The target was a D-Ala-D-Ala carboxypeptidase family metallohydrolase from Butyricimonas: MRLSNNFKLEEFERSNTAGQLGIDNTAPREAIDNLSRLCTLLLQPLRDYYKTKIFINSGYRSPDLNTRIGGTPNSQHLRGQAADIRFTGMDTLPDVLKKYGVSFDQLIIYPTFVHLSYVSVKENRKQIIYK

The starting binder was an antibody Fv, numbered here sequentially along each chain: VH: QVQLQQSGPELVKPGASVKISCKASGYTFTGHYISWVKQRPGEGPEWIGRILPSLGNISSTGKFKDKATLTADKSSNTAYIHLSSLTSEDSAVYFCARSSGSYYFDYWGQGTTLTVSS VL: DIQMTQSPASLSASVGEAVTITCRLSENVDFKLAWYQQKQGKSPQLLVYRESTLAEGVPSRFSGSGSGTQFSLKINSLQPEDFGTYYCQHNENGLFTFGGGTKLEIK

Predicted complex (target, then binder):
């Protein structure tokens, strides 16, 4: 299922951990709707801007998967509102989001990837956190 | 309080160009796609394309790629459609509409009537 | 491309009657079907989104239903303000398509 020009649902459902543990990580209807917003309003525009592939390290997490990997009970991944991503040039992402007034909820910067989330224009916090 | 206010009617000759404006208010302009929709008399609406004003991303149908150019001015909260090489087939009402998420159009401009007359 | 057939093309009914308008698609669309009302000389207005969710301010006499390839808009107890043209709309990969319309006229 294609969510936007460069993003498919399967990229957000894919989990090596789920495969090894026999966990079904199929996104439910509500999570697919949220992933579509995340893709069309945030990830696809960024993909177009940077002109580079954005790799999805982690997308949707079922409750079972989230528990098994030690995720928080309120993780946005449980609702399909977040993805852990990496791409060439992501170190500039905080500056790009600010410069262009991009709507996003959370950007959490880790050493080798970033967590990026989207809720809605009204609820998005535009929060940047360095780990 | 969301409003989309479009520019007034246009009467132009074949071969000319026109630029129609859509001024947005009452919401965060950069956070939502603005779509443009064409409607000829007695016909249903036809989606032309959309722009996200933050990063300037545009998508459109292939039918309109050489006919319509979409732009947005963040400083004035205004989206534009530029229509070129006009013919009688371009005579229609043109609407701007705000997309809610990416699925449907929750707010519409009032429409701009374009008449291409020889 | 997903083919969309809206029926009937026109419909006459009296105030107080109930009517049903149908939209059929060649393929399954998930969560992406919406209904609009357009009065003559006005812009379309959102009535229903995500198949069955009423837009804000839309009276409860409107209801959307359906799944897969077939969807319906029902209007119970028609009011004078309900006459006009109704359109279904779907989204496929960020591309929007409207149905051909159903013109609802006073009998």
């Amino acid at each position: 299922m294609r969510l936007s020009n460069n993003f498919k649902l399967e990229e957000f459902e894919r989990s090596n951990t789920a495969g090894q543990l026999g966990i079904d990580n199929t996104a439910p209807r509500e999570a697919i709707d949220n992933l579509s917003r995340l893709c069309t309003l945030l990830l696809q525009p960024l993909r177009d801007y940077y002109k580079t592939k954005i790799f999805i390290n982690s997308g949707y997490r079922s409750p079972d998967l989230n528990t098994r990997i030690g995720g928080t009970p309120n993780s946005q991944h449980l609702r399909g509102q977040a993805a852990d991503i990496r791409f060439t040039g992501m170190d500039t992402l905080p500056d790009v989001l600010k410069k262009y007034g991009v709507s996003f909820d959370q950007l959490i910067i880790y050493p080798t990837f970033v967590h990026l989330s989207y809720v809605s224009v009204k609820e998005n916090r535009k929060q940047i956190i360095y780990k | 309080q969301v409003q989309l206010q479009q520019s007034g009617p246009e009467l132009v000759k074949p071969g000319a160009s026109v630029k129609i404006s859509c001024k947005a208010s009452g919401y965060t302009f950069t956070g939502h796609y603005i779509s443009w929709v064409k409607q000829r008399p007695g016909e249903g609406p036809e989606w032309i394309g959309r722009i996200l004003p933050s990063l300037g991303n545009i998508s459109s149908t292939g039918k309109f790629k050489d006919k319509a150019t979409l732009t947005a001015d963040k400083s004035s909260n205004t989206a534009y459609i530029h229509l070129s090489s006009l013919t009688s087939e371009d005579s229609a009402v043109y609407f701007c509409a705000r997309s809610s998420g990416s699925y449907y159009f929750d707010y519409w401009g009032q429409g701009t009537t374009l008449t291409v007359s020889s | 491309d997903i083919q969309m057939t809206q029926s009937p093309a026109s419909l006459s009914a009296s105030v107080g009657e109930a009517v049903t308008i149908t939209c059929r698609l060649s393929e399954n669309v998930d969560f992406k079907l919406a209904w609009y009302q357009q009065k003559q000389g006005k812009s379309p207005q959102l009535l229903v989104y995500r198949e069955s969710t009423l837009a804000e301010g839309v009276p409860s006499r409107f209801s959307g239903s359906g799944s897969g390839t077939q969807f319906s808009l029902k209007i119970n107890s028609l009011q004078p303000e309900d006459f006009g043209t109704y359109y279904c709309q779907h989204n496929e990969n960020g591309l929007f398509t409207f149905g051909g319309g159903t013109k609802l006229e006073i009998k």

The site was largely helical. The heavy chain covered a hydrophobic patch of target Pro45, Leu46, Tyr49, Tyr100 and Val102, along with target Val121 and the stretch from Asp33 to Leu41. The light chain faced a charged region around target Arg2, Arg29 and Asp33. All structures and effects were computed rather than measured, with each outcome resting on a score for the predicted interface.

## Candidate 1: Three heavy-chain loops

The heavy chain received arginine in place of His32, leucine in place of Ser54 and histidine in place of Tyr103, and the result scored far below the start. His32 had rested on target Val121, Ser54 had grazed the hydrophobic patch, and Tyr103 had hydrogen-bonded to target Ser36 and the Asp33 backbone. No reliable binding pose emerged to show which swap was responsible.

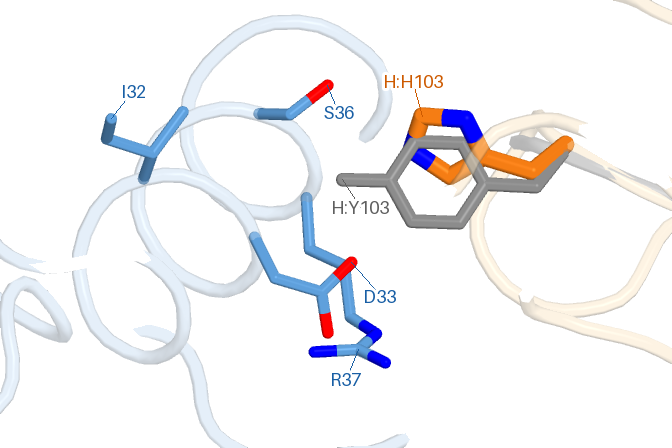
Histidine (orange) in place of heavy-chain Tyr103 (gray), overlaid on the earlier pose near target Asp33 and Ser36 (blue). Each close-up shows one of several predicted models, with close polar atoms joined by dashes; the text follows the consensus of the predictions, so the two can differ.

## Candidate 2: Two leucines and a serine

Isoleucine in place of Leu52, glutamate in place of Leu55 and phenylalanine in place of Ser102, all heavy-chain swaps, brought a large predicted loss. Leu52 had touched target Pro45, Leu55 had spanned the hydrophobic patch, and Ser102 had hydrogen-bonded to target Thr40. Burying glutamate's charge in that patch was a plausible cost, though the new pose was uncertain.

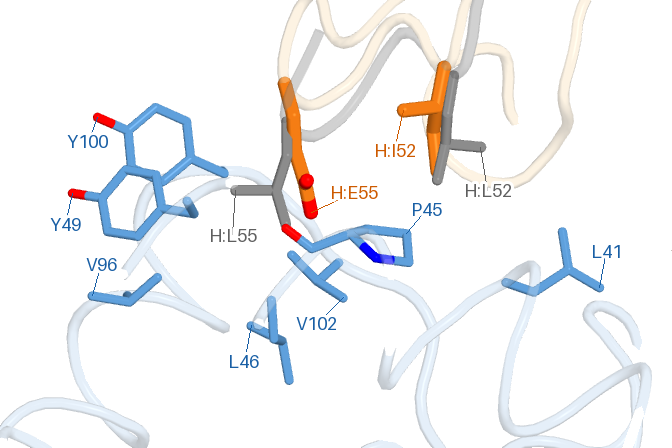
Glutamate and isoleucine in place of heavy-chain Leu55 and Leu52, overlaid near target Pro45, Leu46 and Tyr49.

## Candidate 3: Heavy-chain rings

With tyrosine in place of heavy-chain His32 and phenylalanine in place of heavy-chain Tyr103, predicted affinity increased, and both swaps were carried forward. Tyr32 kept the contact with target Val121. Phe103 gave up the tyrosine's hydrogen bonds but lay against target Arg37 as well as Ser36, suggesting that the ring mattered more than its hydroxyl. Neither swap could be credited alone.

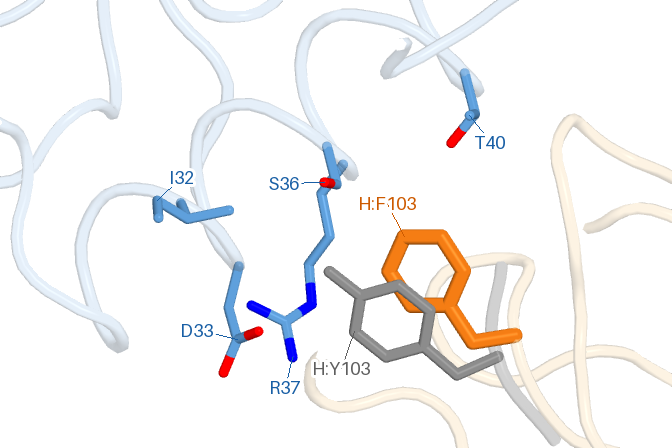
Phenylalanine in place of heavy-chain Tyr103, beside target Asp33, Ser36 and Arg37.

## Candidate 4: Light-chain tyrosines

Tyrosines in place of light-chain Phe31 and Glu92 left the ranking about the same and were not kept. Phe31 had contacted target Arg29 and Ile32; Tyr31 lost Ile32 but stayed against Arg29 and hydrogen-bonded to it through its own backbone, perhaps an even trade. Neither residue at light-chain position 92 engaged the target consistently.

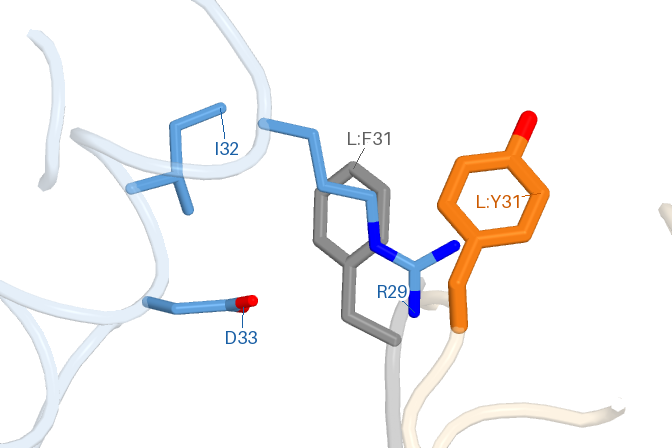
Tyrosine in place of light-chain Phe31, beside target Arg29, Ile32 and Asp33.

## Candidate 5: Both CDR3 loops

Aspartate in place of heavy-chain Gly101, glycine in place of heavy-chain Tyr104 and tyrosine in place of light-chain Phe96 scored about level with the best design so far and were set aside. Gly101 had brushed target Arg37, Thr40 and Leu41, whereas none of the new residues made lasting contact. Heavy-chain Ser102 lost its hydrogen bond to target Thr40, possibly offset by a new one from heavy-chain Lys74 to the target Tyr100 backbone.

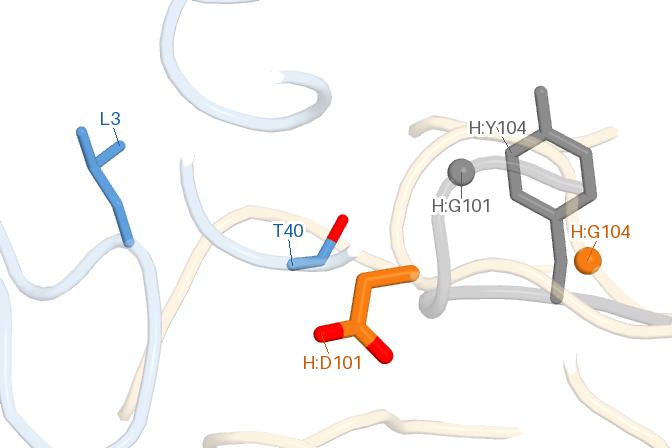
Aspartate and glycine in place of heavy-chain Gly101 and Tyr104, with target Leu3 and Thr40 and the old binder overlaid on the new pose.

## Candidate 6: CDR-H3 and CDR-L2

This candidate carried tyrosine in place of heavy-chain Gly101, valine in place of heavy-chain Phe103 and glutamine in place of light-chain Arg50. It ranked far worse. The swaps removed the ring lying on target Ser36 and Arg37 and the charge that had formed a salt bridge with target Asp33. Tyrosine may also have crowded the helix, but no dependable pose was available to confirm that.

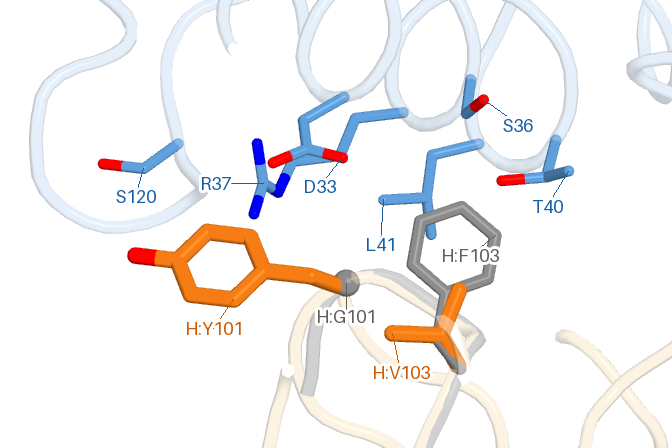
Tyrosine and valine in place of heavy-chain Gly101 and Phe103, overlaid near target Ser36, Arg37 and Thr40.

## Candidate 7: The CDR-H2 leucines

Predicted affinity decreased sharply with isoleucine in place of heavy-chain Leu52 and tryptophan in place of heavy-chain Leu55. Both leucines had met target Pro45, and the new binder could not be placed with confidence. Hydrophobicity alone was apparently insufficient: tryptophan may have been too large for the patch, or isoleucine wrongly branched for the proline.

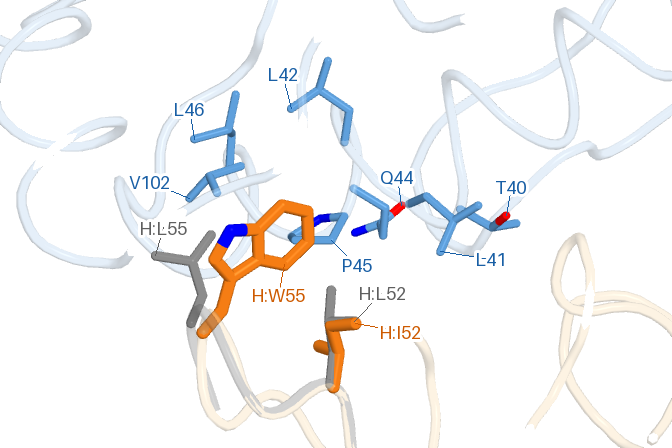
Tryptophan and isoleucine in place of heavy-chain Leu55 and Leu52, overlaid near target Pro45, Leu46 and Val102.

## Candidate 8: A tryptophan and two asparagines

Tryptophan in place of heavy-chain Phe103, with asparagines in place of light-chain Phe31 and Arg50, was far inferior by the score. Trp103 retained target Ser36 but lost Arg37. Neither asparagine held on to the target, so the packing against Arg29 and Ile32 and the salt bridge to Asp33 disappeared. Short, neutral side chains probably lacked the reach and charge for this region.

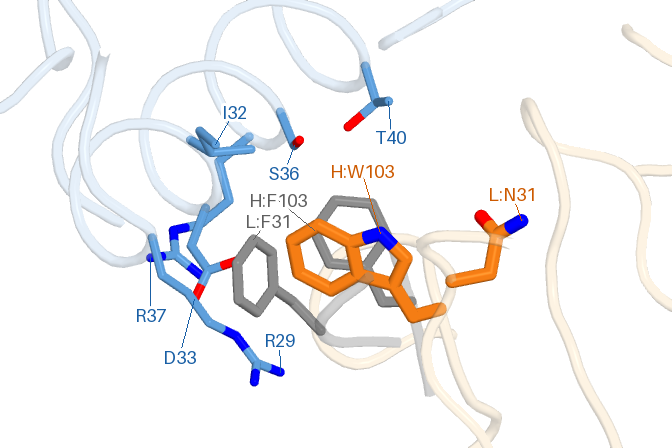
Tryptophan in place of heavy-chain Phe103 and asparagine in place of light-chain Phe31, with target Arg29, Ile32, Ser36 and Arg37.

## Candidate 9: Ring size and branching

A large predicted loss followed from tryptophan in place of heavy-chain Tyr32 and isoleucine in place of heavy-chain Leu55. Trp32 still met target Val121, while Ile55 covered the patch except for Leu46. Heavy-chain Ser54 left target Val102, and heavy-chain Ser102 lost its bond to target Thr40. New contacts from light-chain Arg50 and Asn93 to target Asp33 and Arg2 seemingly could not compensate for a looser heavy-chain fit.

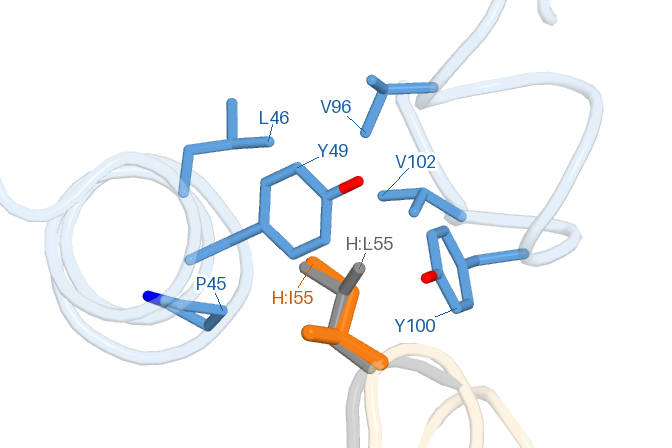
Isoleucine in place of heavy-chain Leu55, among target Pro45, Leu46, Tyr49, Tyr100 and Val102.

## Candidate 10: Smaller side chains

Serine in place of heavy-chain Leu52, glycine in place of heavy-chain Ser54 and isoleucine in place of light-chain Phe31 scored far below the best design so far. The two heavy-chain residues had lain against target Pro45 and Val102, and the phenylalanine against target Arg29 and Ile32. Trimming all three may have removed too much contact surface, although the pose remained unresolved.

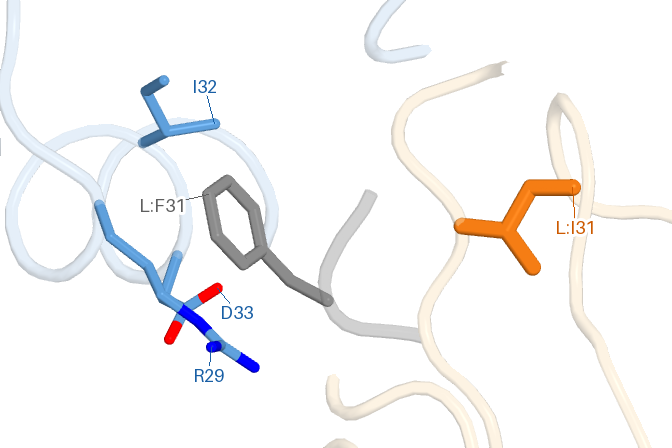
Isoleucine in place of light-chain Phe31, overlaid near target Arg29, Ile32 and Asp33.

## Candidate 11: Heavy-chain positions 32, 55 and 103

The heavy chain took histidine in place of Tyr32, isoleucine in place of Leu55 and glycine in place of Phe103, and the candidate ranked much worse. No trustworthy pose was found. Histidine had contacted target Val121 in the starting design, so the likelier causes were altered branching at the hydrophobic patch and loss of the ring against target Ser36 and Arg37.

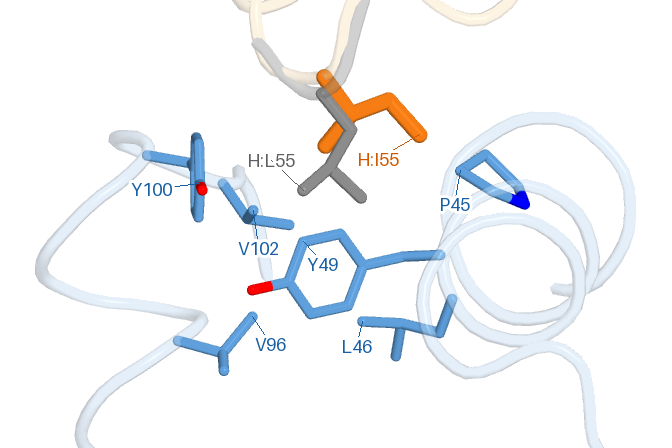
Isoleucine in place of heavy-chain Leu55, overlaid near target Pro45, Leu46 and Tyr49.

## Candidate 12: A tyrosine and two asparagines

With methionine in place of heavy-chain Tyr32, valine in place of heavy-chain Asn57 and glutamine in place of light-chain Asn93, predicted affinity decreased steeply. The old residues had touched target Val121, Pro45 and Arg2, respectively. The new complex was too uncertain for its contacts to explain the loss.

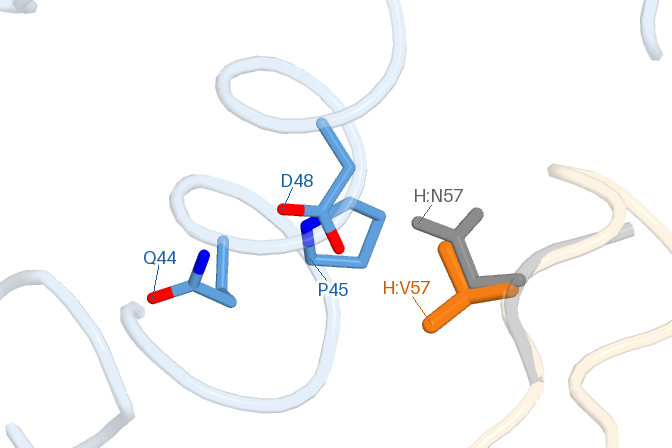
Valine in place of heavy-chain Asn57, overlaid near target Gln44, Pro45 and Asp48.

## Candidate 13: A ring and two charges

Serine in place of heavy-chain Tyr33, glycine in place of light-chain Asp30 and aspartate in place of light-chain Arg50 made a design inferior by the score. Tyr33 had hydrogen-bonded to the target Thr40 backbone and pressed against Thr40 and Leu41; serine only grazed Leu41. Asp50 could not preserve the salt bridge to target Asp33, and Gly30 lost a faint contact with target Met1. Elsewhere, heavy-chain Thr28 left target Val121. New contacts from heavy-chain Thr30 and Phe103 to target Gly101 and Asp33 apparently fell short of these losses.

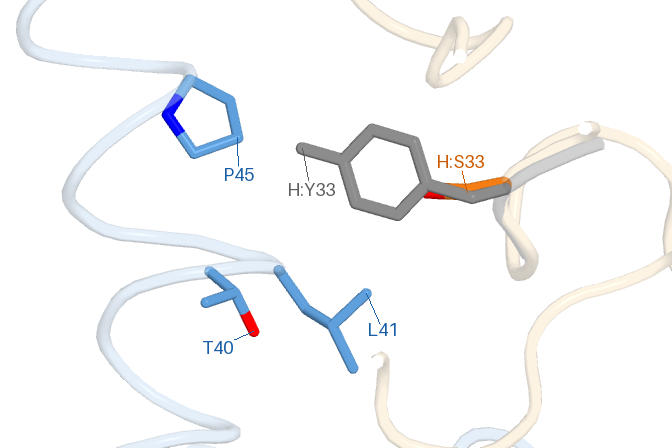
Serine in place of heavy-chain Tyr33, beside target Thr40, Leu41 and Pro45.

## Candidate 14: CDR-H2 and both CDR3 loops

Alanine in place of heavy-chain Ser54, aspartate in place of heavy-chain Gly101 and tyrosine in place of light-chain Glu92 brought a predicted gain, making this the best design so far. Where glycine had only skimmed the helix, Asp101 lay against target Arg37 and formed a salt bridge with it, a likely source of the gain. Ala54 kept the contact with target Val102, Tyr92 brushed target Arg2, and the light-chain Phe31 backbone gained a hydrogen bond to target Arg29.

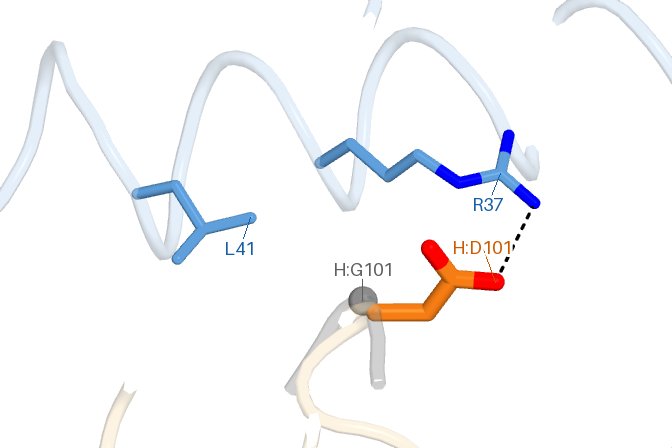
Aspartate in place of heavy-chain Gly101, beside target Arg37 and Leu41.

## Candidate 15: Heavy-chain positions 55 and 101

Valine in place of heavy-chain Leu55 and tyrosine in place of heavy-chain Asp101 ranked far worse. Tyrosine removed the charge paired with target Arg37, and valine was probably too short to span the hydrophobic patch. With two swaps and no credible pose, their shares of the loss stayed unknown.

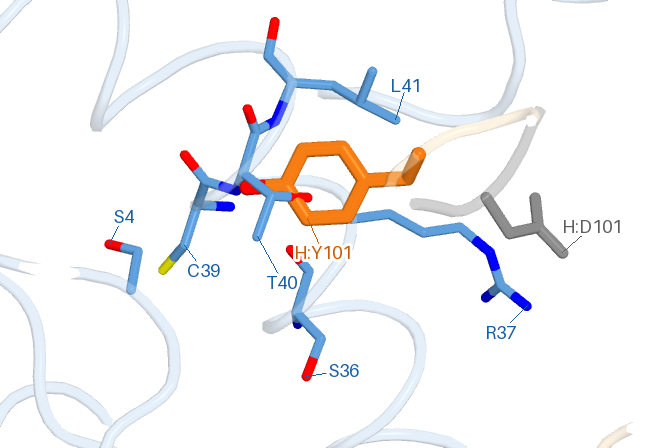
Tyrosine in place of heavy-chain Asp101, overlaid near target Arg37, Thr40 and Leu41.

## Candidate 16: Two reversions

Serine in place of heavy-chain Ala54 and glutamate in place of light-chain Tyr92 left predicted affinity essentially unchanged and were not adopted. Ser54 still met target Val102, while the faint contact with target Arg2 and the light-chain Phe31 bond to target Arg29 vanished. This candidate differed from candidate 3 only by heavy-chain Asp101, pointing to that residue as the source of candidate 14's gain. The same aspartate had made no salt bridge in candidate 5, perhaps because the accompanying swaps altered the loop's support.

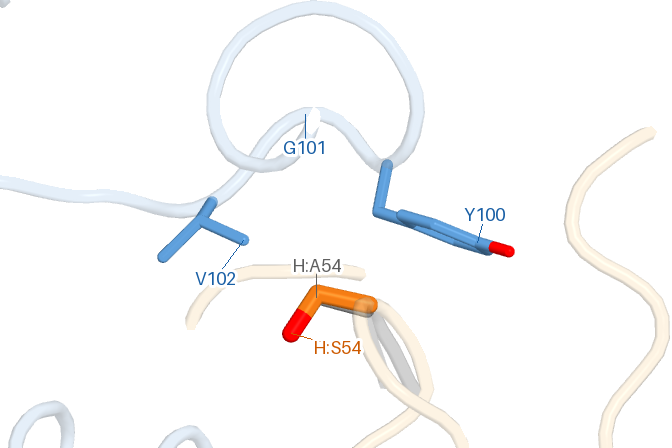
Serine in place of heavy-chain Ala54, beside target Tyr100, Gly101 and Val102.

## The resulting design

Candidate 14 was the overall best and scored above the start: VH: QVQLQQSGPELVKPGASVKISCKASGYTFTGYYISWVKQRPGEGPEWIGRILPALGNISSTGKFKDKATLTADKSSNTAYIHLSSLTSEDSAVYFCARSSDSFYFDYWGQGTTLTVSS VL: DIQMTQSPASLSASVGEAVTITCRLSENVDFKLAWYQQKQGKSPQLLVYRESTLAEGVPSRFSGSGSGTQFSLKINSLQPEDFGTYYCQHNYNGLFTFGGGTKLEIK

It retained heavy-chain Tyr32 and Phe103 from candidate 3 and added heavy-chain Ala54, heavy-chain Asp101 and light-chain Tyr92. Its interface was predicted with confidence.

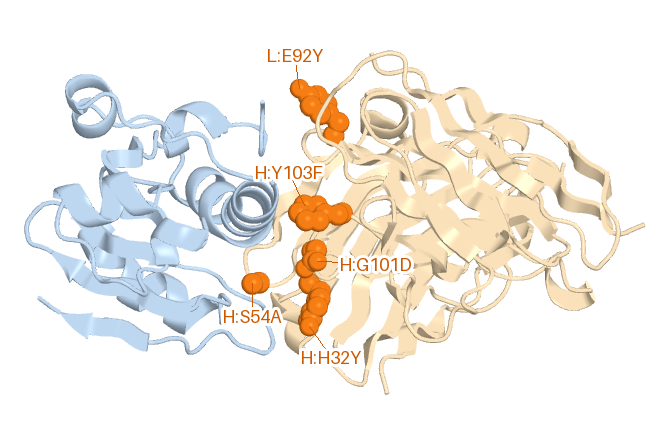
The whole final complex, with the target pale blue, the binder pale orange and side chains that differ from the start as orange spheres.

## What the predictions favored

At the target's hydrophobic patch, the predictions favored leucines at heavy-chain positions 52 and 55, with alanine or serine at 54. Along the target helix, they favored heavy-chain Asp101 paired with Arg37, heavy-chain Phe103 against Ser36 and Arg37, and heavy-chain Tyr33 reaching Thr40 and Leu41. Heavy-chain Thr28 and Tyr32 covered target Val121. In the charged region, the preferred arrangement paired light-chain Arg50 with target Asp33 and light-chain Glu51, which was never varied, with target Arg29. Phenylalanine or tyrosine suited light-chain position 31, while position 92 mattered little.

Every predicted loss involved several swaps, so the cautions for single positions remained inferences. In the heavy chain, the predictions disfavored resizing, rebranching or charging Leu55, replacing Leu52, shrinking Tyr33, placing tyrosine at 101, and moving away from a phenylalanine-sized ring at 103. In the light chain, they disfavored removing the ring at 31 or the positive charge at 50.